# Reading an antibody interface with an Sm domain

The target is an Sm domain-containing protein from the TACK group: MPSEPLKLLFRSVNKTIIVKLKDGSEYMGRLIKCDPTMNLTMTDTQELNNNGDIKTKFGKVLIRGNNILYIKTDL

The starting design is an antibody Fv: VH: EVQLVESGGGLVQPGRSLRLSCAASGFTFSLHDMHWVRQVPGKGLEWVSGISKLGTSIGYVKSVKGRFTISRDNAKNSLYLQMNSLRAEDTALYYCVKEEYDSSEGLTTFSWGQGTLVTVSS VL: DIQMTQSPSTLSASVGDRVTITCRASQSIYDFLAWYQQKPGKAPKFLIYKADTLERGTPSRFSGSGDGTEFSLTISSLQPDDFATYYCLEYLLSPLTFGQGTKVEIK

This is the structural model for those sequences.
């Protein structure tokens, strides 16, 4: 049985999330896959600037779990 | 006391439109994901659509995608379902459903309204 | 999409019987399973969430078990008030999916 926080992340598949990376960058997109080590596959992904505006558009993005600072799912 | 009151159902011809409303009270509406679930009389339950707290994530069952639009107005404590291009198979009792997540217990629960009947018939 | 297969479709039992209803998910839903009771003319009533946790007010004769893909609802001693249709719901992923329902009839 995965931990409760990990189960919450699994429940966010097919939903829009915001991911903050340890380097300060922030990404908004639809979560399509995640694994127990929090490696994420996202689609329709956009990098956000400090004002929350779109800085860069990506399509499908892989984010390594060890780079993640936090994930916002309460959108 | 949580109250969910659906309205806007009725008898319509195929191809026409209806707009369902759900008036919510007794809780902080903006803190809850909301859903529409339907039930054909004498049959089982089918999830139709859902919308997240801030409206950033929206889902539809395949049979209604492109025809139905879910929306919410958090200032008015209201949930809506715009139903276009109605078909006979859309005939059902439509329930407004509140989702609650209690992070301290890891608990998700659902509260239901009484439903509004939509009949699509020639 | 996740499919939920619920069995049996109809169950006839006497007061005092032990009754078990099952749901099978097409893929793991962990413990994101709820059980609902519905009586004629009423909205569904939440009984059990998180596969095995009783909702406040659910009689202790109800119990849930399972995780992953196999789940069951048990009524340890059926009462006249338990005549109803029971549904499981997976709430892990959209679209949310109900089982087909089990009508429990009093013999």
């Amino acid at each position: 049985m995965p931990s409760e926080p990990l189960k919450l992340l699994f429940r966010s598949v097919n939903k829009t999330i915001i991911v903050k990376l340890k380097d300060g960058s922030e990404y908004m997109g639809r979560l399509i896959k995640c694994d127990p080590t929090m490696n994420l596959t996202m689609t329709d992904t956009q990098e956000l600037n400090n004002n929350g505006d779109i800085k860069t558009k990506f399509g499908k993005v892989l984010i390594r779990g060890n780079n993640i600072l936090y994930i916002k799912t309460d959108l | 006391e949580v109250q969910l009151v659906e309205s806007g159902g009725g008898l319509v011809q195929p191809g026409r439109s209806l707009r369902l409303s759900c008036a919510a009270s007794g809780f902080t509406f903006s803190l809850h994901d909301m859903h529409w679930v339907r039930q054909v009389p004498g049959k089982g339950l089918e999830w139709v659509s859902g919308i997240s707290k801030l409206g950033t994530s929206i889902g539809y069952v395949k049979s209604v995608k492109g025809r139905f639009t879910i929306s919410r107005d958090n200032a008015k404590n209201s949930l809506y379902l715009q139903m276009n291009s109605l078909r006979a198979e859309d005939t059902a009792l439509y329930y407004c459903v509140k989702e609650e997540y209690d992070s301290s217990e890891g608990l998700t629960t659902f509260s239901w309204g009484q439903g509004t009947l939509v009949t699509v018939s020639s | 999409d996740i499919q939920m297969t619920q069995s049996p479709s109809t169950l006839s039992a006497s007061v005092g019987d032990r009754v078990t209803i099952t749901c099978r998910a097409s893929q793991s839903i962990y413990d994101f399973l709820a059980w609902y009771q519905q009586k004629p003319g009423k909205a569904p009533k939440f009984l059990i969430y998180k596969a095995d946790t009783l909702e406040r007010g659910t009689p202790s004769r109800f119990s849930g078990s399972g995780d992953g893909t196999e789940f069951s609802l048990t009524i340890s001693s059926l009462q006249p008030d338990d005549f109803a249709t029971y549904y499981c719901l997976e709430y892990l992923l959209s679209p949310l999916t109900f089982g087909q329902g089990t009508k429990v009839e009093i013999k």

HC and LC mark the binder's heavy and light chains, each numbered sequentially. The site includes a target helix bearing Glu4, Lys7, Phe10 and Arg11, strand residues Lys15 and Thr16, and the terminal Asp74 and Leu75. All structures and binding effects here are computed, not measured. Each round tests replacements on the running best, initially the starting design.

## Around target Lys7, Phe10 and Arg11

Q: In round 1, does HC p.Thr56Gly/HC p.Ser57Pro/LC p.Phe32Glu make this a weaker binder?

A: Yes, predicted binding is weaker, and the pose becomes uncertain. In CDR-H2, HC Thr56 and Ser57 hydrogen-bond to target Thr16, while LC Phe32 rests against target Lys7 and Arg11. Altered loop geometry or the missing ring could be responsible.

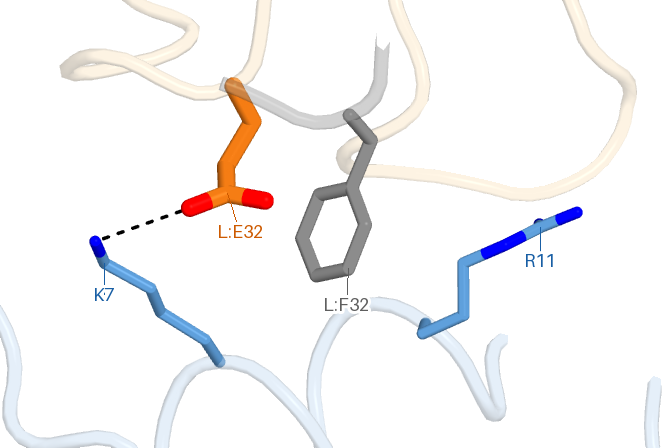
LC p.Phe32Glu beside target Lys7 and Arg11, with the old side chain gray, the new one orange and target residues blue. Throughout, dashed lines are the polar contacts of just the one model drawn; the text follows the consensus of the predictions, so the two can differ.

Q: For round 2, what happens to binding with LC p.Tyr30Phe?

A: Predicted binding stays put, so the tyrosine remains. Either ring at this CDR-L1 position lies against target Pro2 and Phe10, suggesting that the hydroxyl adds little.

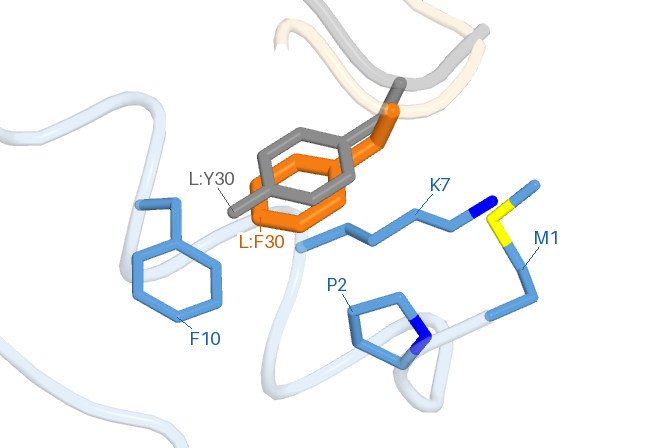
LC p.Tyr30Phe with target Met1, Pro2, Lys7 and Phe10.

Q: Is it correct that round 3's LC p.Tyr91Arg outperforms the running best?

A: Incorrect; it is predicted to underperform badly, with no reliable placement. LC Tyr91, in CDR-L3, hydrogen-bonds to target Arg11 through its backbone. Arginine could offer the same backbone atoms, but its positive charge may repel that partner.

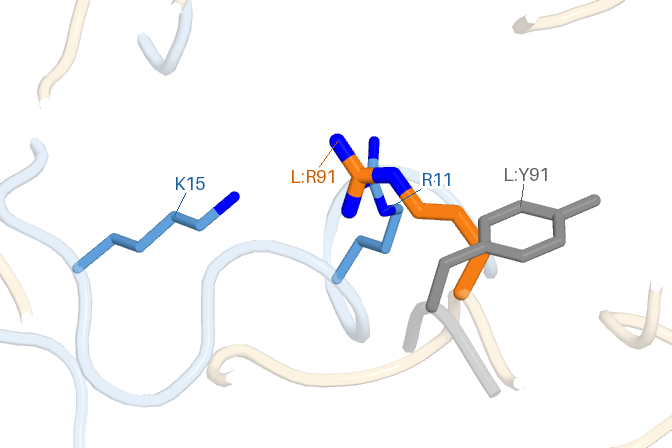
LC p.Tyr91Arg, laid onto the earlier pose, with target Arg11 and Lys15.

Q: What outcome is expected for LC p.Tyr91Pro in round 4?

A: Binding is likely much impaired, and the complex cannot be modelled with confidence. Proline constrains the backbone and may misalign the bond to target Arg11. Like arginine, it also removes a ring that may support the loop.

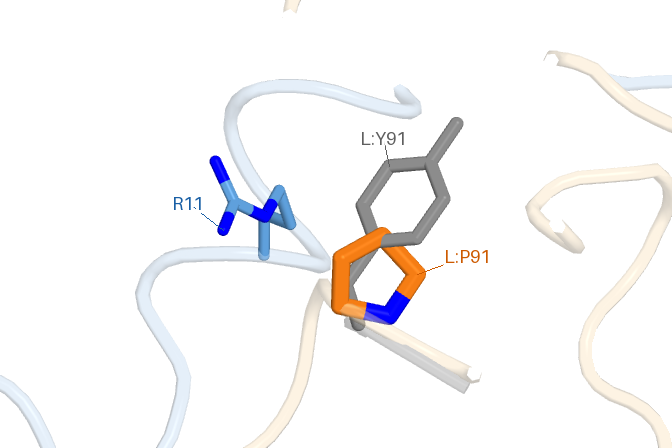
LC p.Tyr91Pro, laid onto the earlier pose, with target Arg11.

## The target's two termini

Q: Is round 5's HC p.Leu54Thr likely to gain or lose affinity?

A: It is likely to lose a great deal, and no dependable pose emerges. HC Leu54, in CDR-H2, meets target Leu75 in a nonpolar contact that shorter, more polar threonine probably cannot maintain.

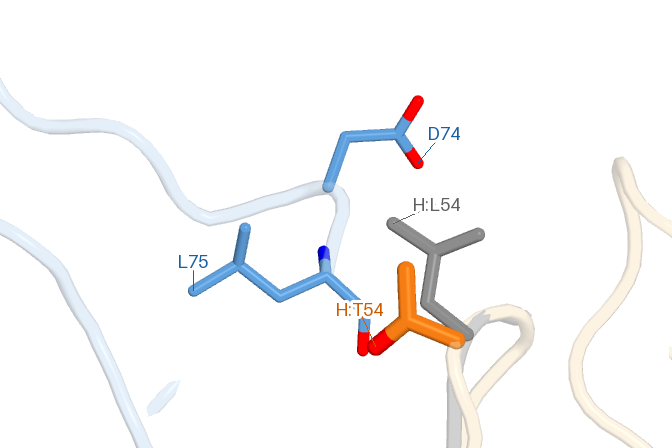
HC p.Leu54Thr, laid onto the earlier pose, with target Asp74 and Leu75.

Q: In round 6, does LC p.Asp31Leu favor or disfavor binding?

A: It strongly disfavors predicted binding and leaves the pose unresolved. LC Asp31 touches target Met1 and forms a salt bridge with target Lys7, although it also lies near the like-charged target Glu4. Leucine cannot form that bridge, which apparently matters more than relieving the repulsion.

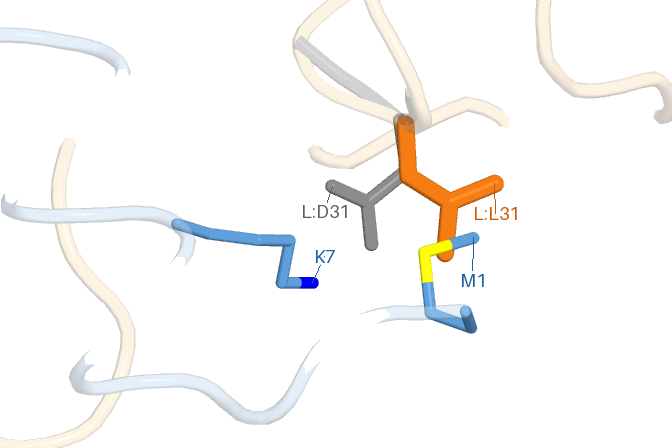
LC p.Asp31Leu, laid onto the earlier pose, with target Met1 and Lys7.

Q: Does HC p.Gly106Asp, in round 7, weaken the binder?

A: Yes, binding is predicted to weaken, and the placement is doubtful. HC Gly106, in CDR-H3, only grazes target Glu4. Aspartate may bring an unwelcome negative charge there, or restrict a loop that needs glycine's flexibility.

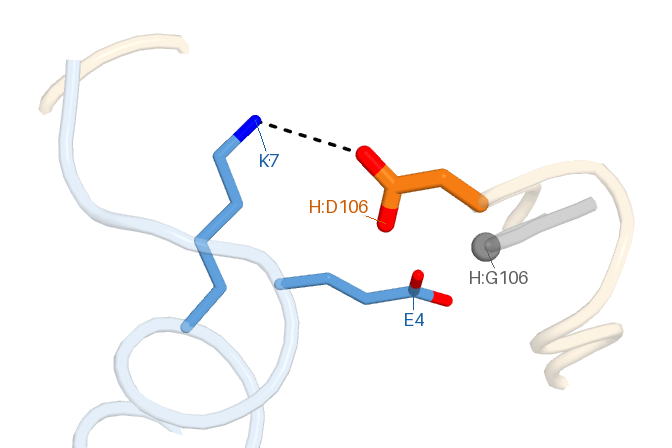
HC p.Gly106Asp with target Glu4 and Lys7.

Q: Suppose round 8 introduces HC p.Ser57Ala/LC p.Asp31Asn/LC p.Phe32Trp. What happens to binding?

A: Predicted binding falls sharply, without a trustworthy pose. Alanine lacks the hydroxyl that bonds to target Thr16, asparagine lacks the charge that pairs with target Lys7, and tryptophan adds bulk beside target Lys7 and Arg11. Their effects cannot be separated.

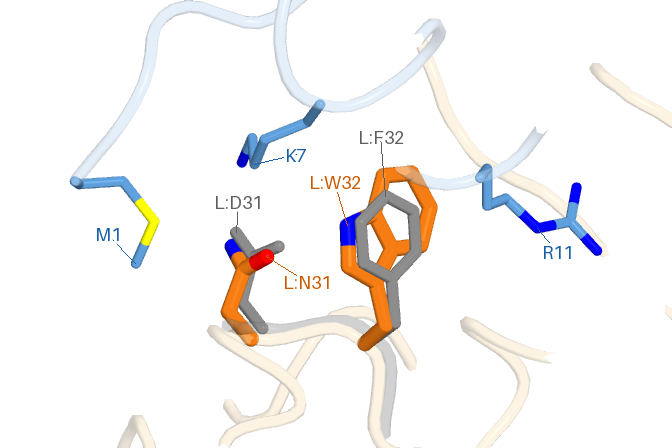
LC p.Phe32Trp and LC p.Asp31Asn, laid onto the earlier pose, with target Met1, Lys7 and Arg11.

## CDR-H2 and the surrounding loops

Q: Is it correct that HC p.Thr56Tyr outperforms the running best in round 9?

A: Correct; it is predicted to bind better and becomes the running best. Threonine contacts target Leu75 and hydrogen-bonds to its backbone. Tyrosine bonds to Leu75 backbone to backbone, keeps the backbone bond to target Thr16, and packs across target Thr16, Met28 and Leu75. The broader coverage probably explains the gain.

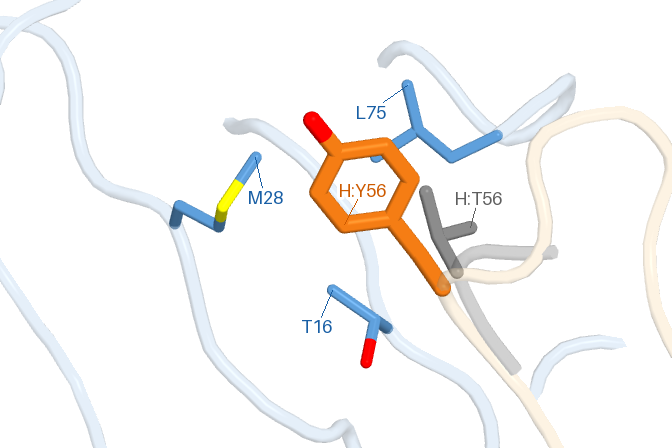
HC p.Thr56Tyr with target Thr16, Met28 and Leu75.

Q: What is the expected outcome of round 10's HC p.Ser52Thr/HC p.Thr108Ile/LC p.Ser94Thr?

A: Binding is likely improved, and all three are carried forward. HC Thr52 keeps serine's hydrogen bond to the backbone of target Leu75 and adds contact with target Lys15. HC Ile108, in CDR-H3, reaches target Arg11, where threonine had no steady contact. LC position 94 skims target Asn14 either way. This round alone cannot apportion the credit.

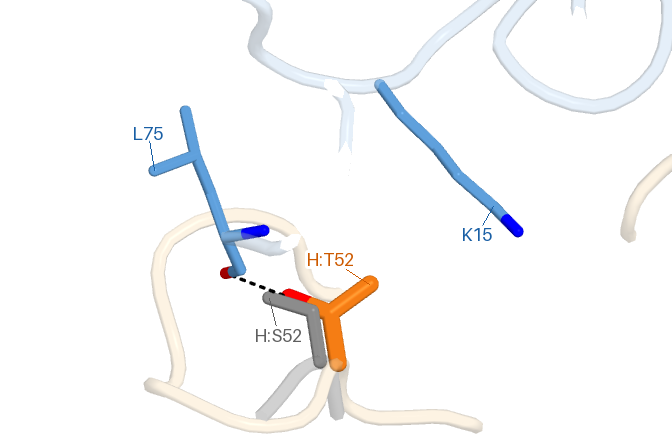
HC p.Ser52Thr with target Lys15 and Leu75.

Q: In round 11, is HC p.Ile108Phe/LC p.Tyr30Asp/LC p.Tyr91Trp likely to gain or lose affinity?

A: It is likely to lose heavily. HC Phe108 still meets target Arg11, and LC Trp91 keeps its backbone bond to that arginine while adding packing. However, LC Tyr30 covered target Met1, Pro2, Lys7 and Phe10, whereas aspartate merely brushes Pro2. LC Asp67 also loses target Met1. The missing ring is a plausible cause, but it is not tested alone.

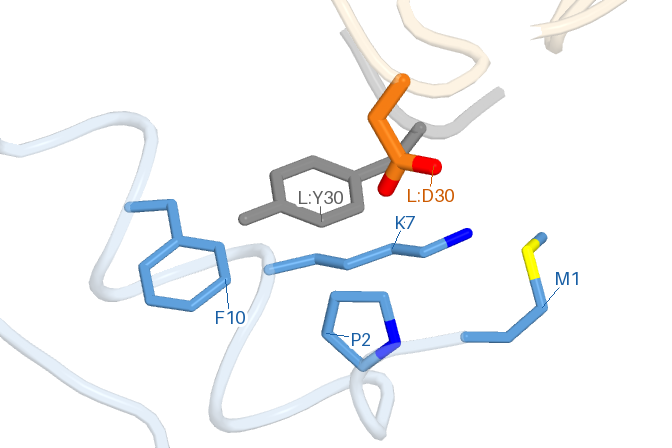
LC p.Tyr30Asp with target Met1, Pro2, Lys7 and Phe10.

Q: Does round 12's LC p.Thr94Ser favor or disfavor binding?

A: It disfavors predicted binding, so threonine stays. Reverting this CDR-L3 position alone suggests that it contributed in round 10. The contacts do not explain why: both residues only skim target Asn14, and serine also grazes target Lys15.

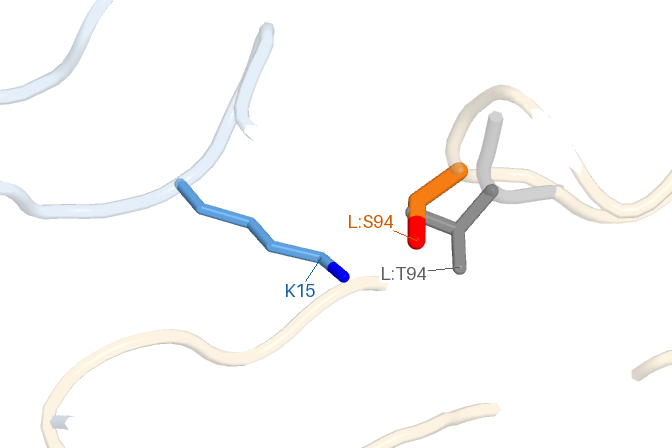
LC p.Thr94Ser with target Lys15.

Q: In round 13, does HC p.Ser57Phe make a weaker binder?

A: Yes, it is predicted to be weaker. Phenylalanine still lies against target Lys15 but forfeits serine's hydrogen bond to the backbone of target Thr16. HC Thr52 also loses its Lys15 contact, and HC Tyr56 its bond to Thr16. A small hydroxyl side chain seems better suited to this strand.

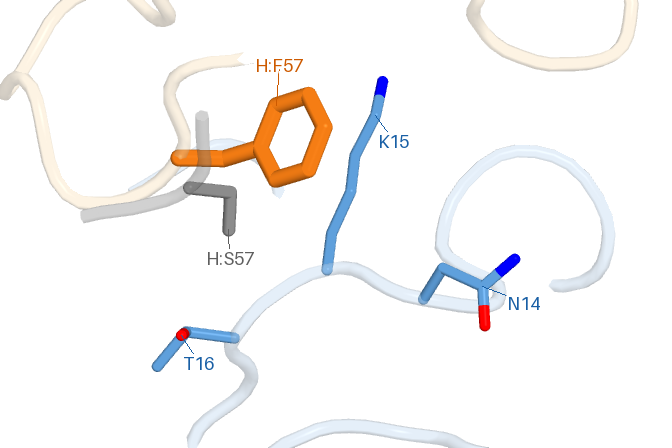
HC p.Ser57Phe with target Asn14, Lys15 and Thr16.

Q: What happens to binding in round 14 with HC p.Ser57Leu/LC p.Tyr30Phe/LC p.Leu93Asn?

A: Predicted binding drops steeply, and no convincing pose is found. Leucine cannot make serine's bond to target Thr16, and asparagine puts a polar group where LC Leu93 met target Val13. LC p.Tyr30Phe was neutral earlier, so suspicion falls on the other two.

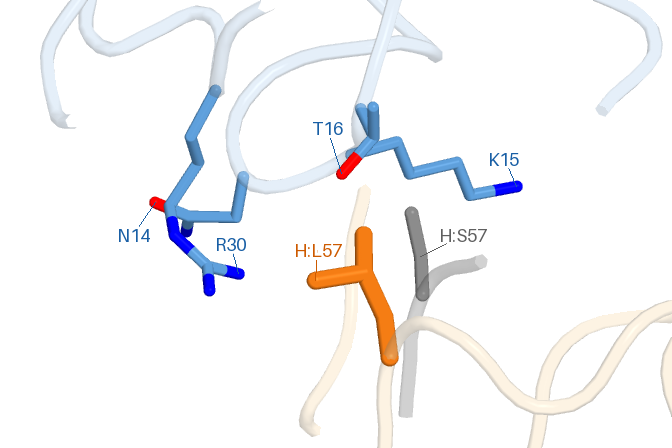
HC p.Ser57Leu with target Asn14, Lys15, Thr16 and Arg30.

## The face of the target helix

Q: Is it correct that round 15's LC p.Phe32Met outperforms the running best?

A: Correct; predicted binding improves, and this becomes the running best. Methionine, like phenylalanine, lies against target Lys7 and Arg11. Elsewhere, HC Tyr101 gains contact with Arg11, HC Gly55 gains a backbone bond with target Leu75, and LC Lys50 is no longer close to the like-charged Lys7. A flexible nonpolar chain may let the whole interface settle better.

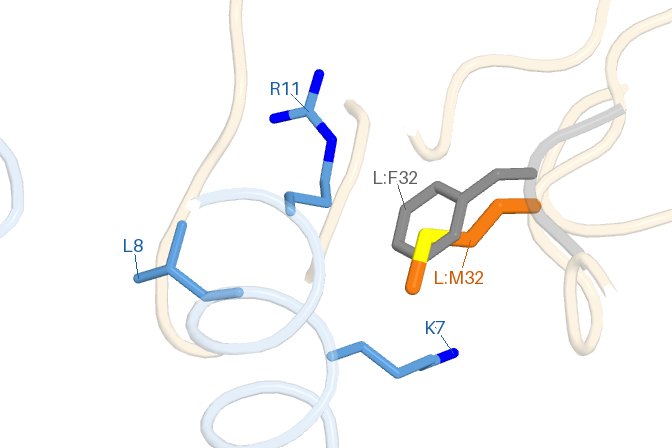
LC p.Phe32Met with target Lys7, Leu8 and Arg11.

Q: What outcome is expected from LC p.Met32Tyr in round 16?

A: Binding is likely far poorer. Tyrosine still meets target Lys7 and Arg11, but HC Glu99 loses its salt bridge to Arg11, HC Tyr101 leaves target Leu8, and the HC Gly55 bond disappears. Like charges also approach: LC Lys50 to target Lys7, and HC Glu105 to target Glu4. A rigid ring lengthened by a hydroxyl may crowd this spot.

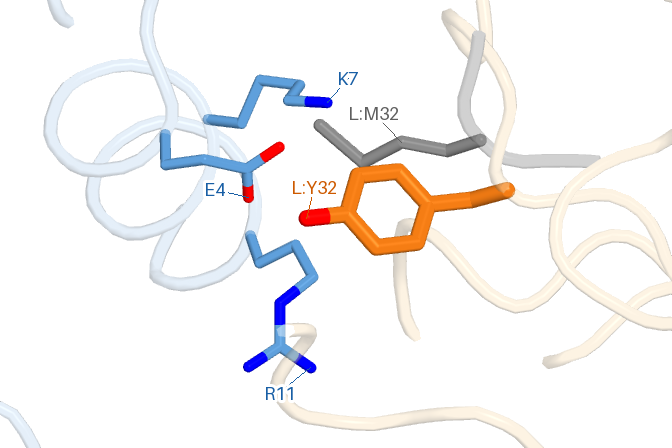
LC p.Met32Tyr with target Glu4, Lys7 and Arg11.

Q: Is HC p.Thr52Asn/LC p.Tyr30Pro/LC p.Leu93Phe likely to gain or lose affinity in round 17?

A: A large loss is predicted, with the pose undetermined. Asparagine may disturb HC Thr52's contacts with target Lys15 and Leu75, and proline removes the ring against target Pro2 and Phe10. Phenylalanine enlarges LC Leu93, which only lightly touched target Phe10 and Val13. No single replacement can be blamed.

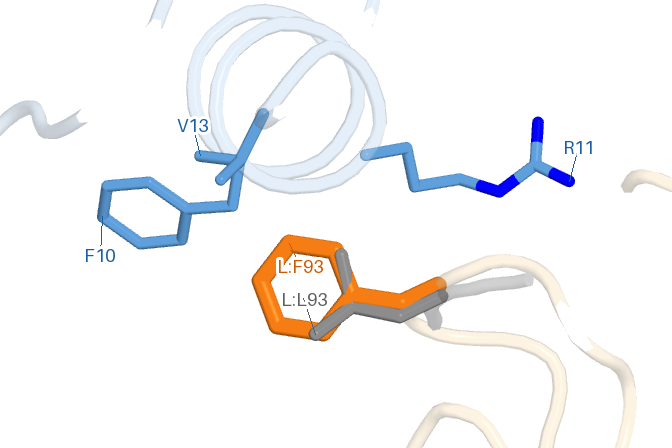
LC p.Leu93Phe, laid onto the earlier pose, with target Phe10, Arg11 and Val13.

Q: In round 18, does HC p.Glu105Ile favor or disfavor binding?

A: It is predicted to do neither, so glutamate stays. Both side chains at this CDR-H3 position only graze target Glu4. HC Ser103 gains contact with target Leu8 and LC Asp31 is no longer close to Glu4, without evident benefit.

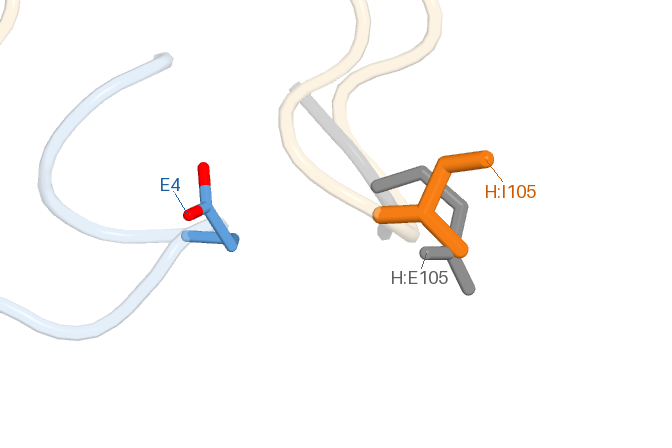
HC p.Glu105Ile with target Glu4.

## What this target wants from a binder

The overall best comes from round 15 and carries HC p.Ser52Thr/HC p.Thr56Tyr/HC p.Thr108Ile/LC p.Phe32Met/LC p.Ser94Thr. It has a confidently modelled interface and is predicted to bind far better than the start.

Its sequence is: VH: EVQLVESGGGLVQPGRSLRLSCAASGFTFSLHDMHWVRQVPGKGLEWVSGITKLGYSIGYVKSVKGRFTISRDNAKNSLYLQMNSLRAEDTALYYCVKEEYDSSEGLITFSWGQGTLVTVSS VL: DIQMTQSPSTLSASVGDRVTITCRASQSIYDMLAWYQQKPGKAPKFLIYKADTLERGTPSRFSGSGDGTEFSLTISSLQPDDFATYYCLEYLLTPLTFGQGTKVEIK

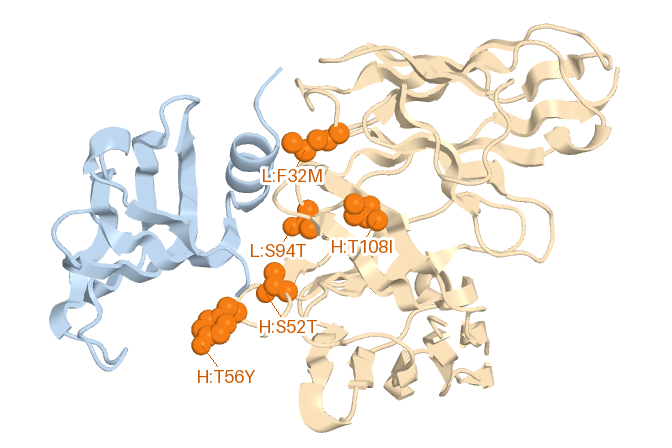
The whole final complex, with the target pale blue, the binder pale orange and side chains that differ from the start as orange spheres.

Around target Lys15, Thr16, Met28 and Leu75, the predictions favor a CDR-H2 that combines backbone hydrogen bonds with packing. That means nonpolar leucine at HC 54, a broad tyrosine at HC 56 and a small hydroxyl at HC 57.

Along the helix, they favor an aromatic ring at LC 30 over target Pro2 and Phe10, flexible methionine at LC 32 against target Lys7 and Arg11, and tyrosine retained at LC 91. Threonine is preferred to serine at LC 94, for unclear reasons.

The modelled charges are complementary: LC Asp31 pairs with target Lys7, HC Glu99 with target Arg11, HC Asp33 with target Lys15, and LC Lys50 with target Glu4. Of these, only LC Asp31 is tested by replacement.

The predictions argue against losing that aspartate, shortening HC 54 to threonine, or placing a bulky ring at HC 57. They also disfavor tyrosine at LC 32, arginine or proline at LC 91, and aspartate at HC 106.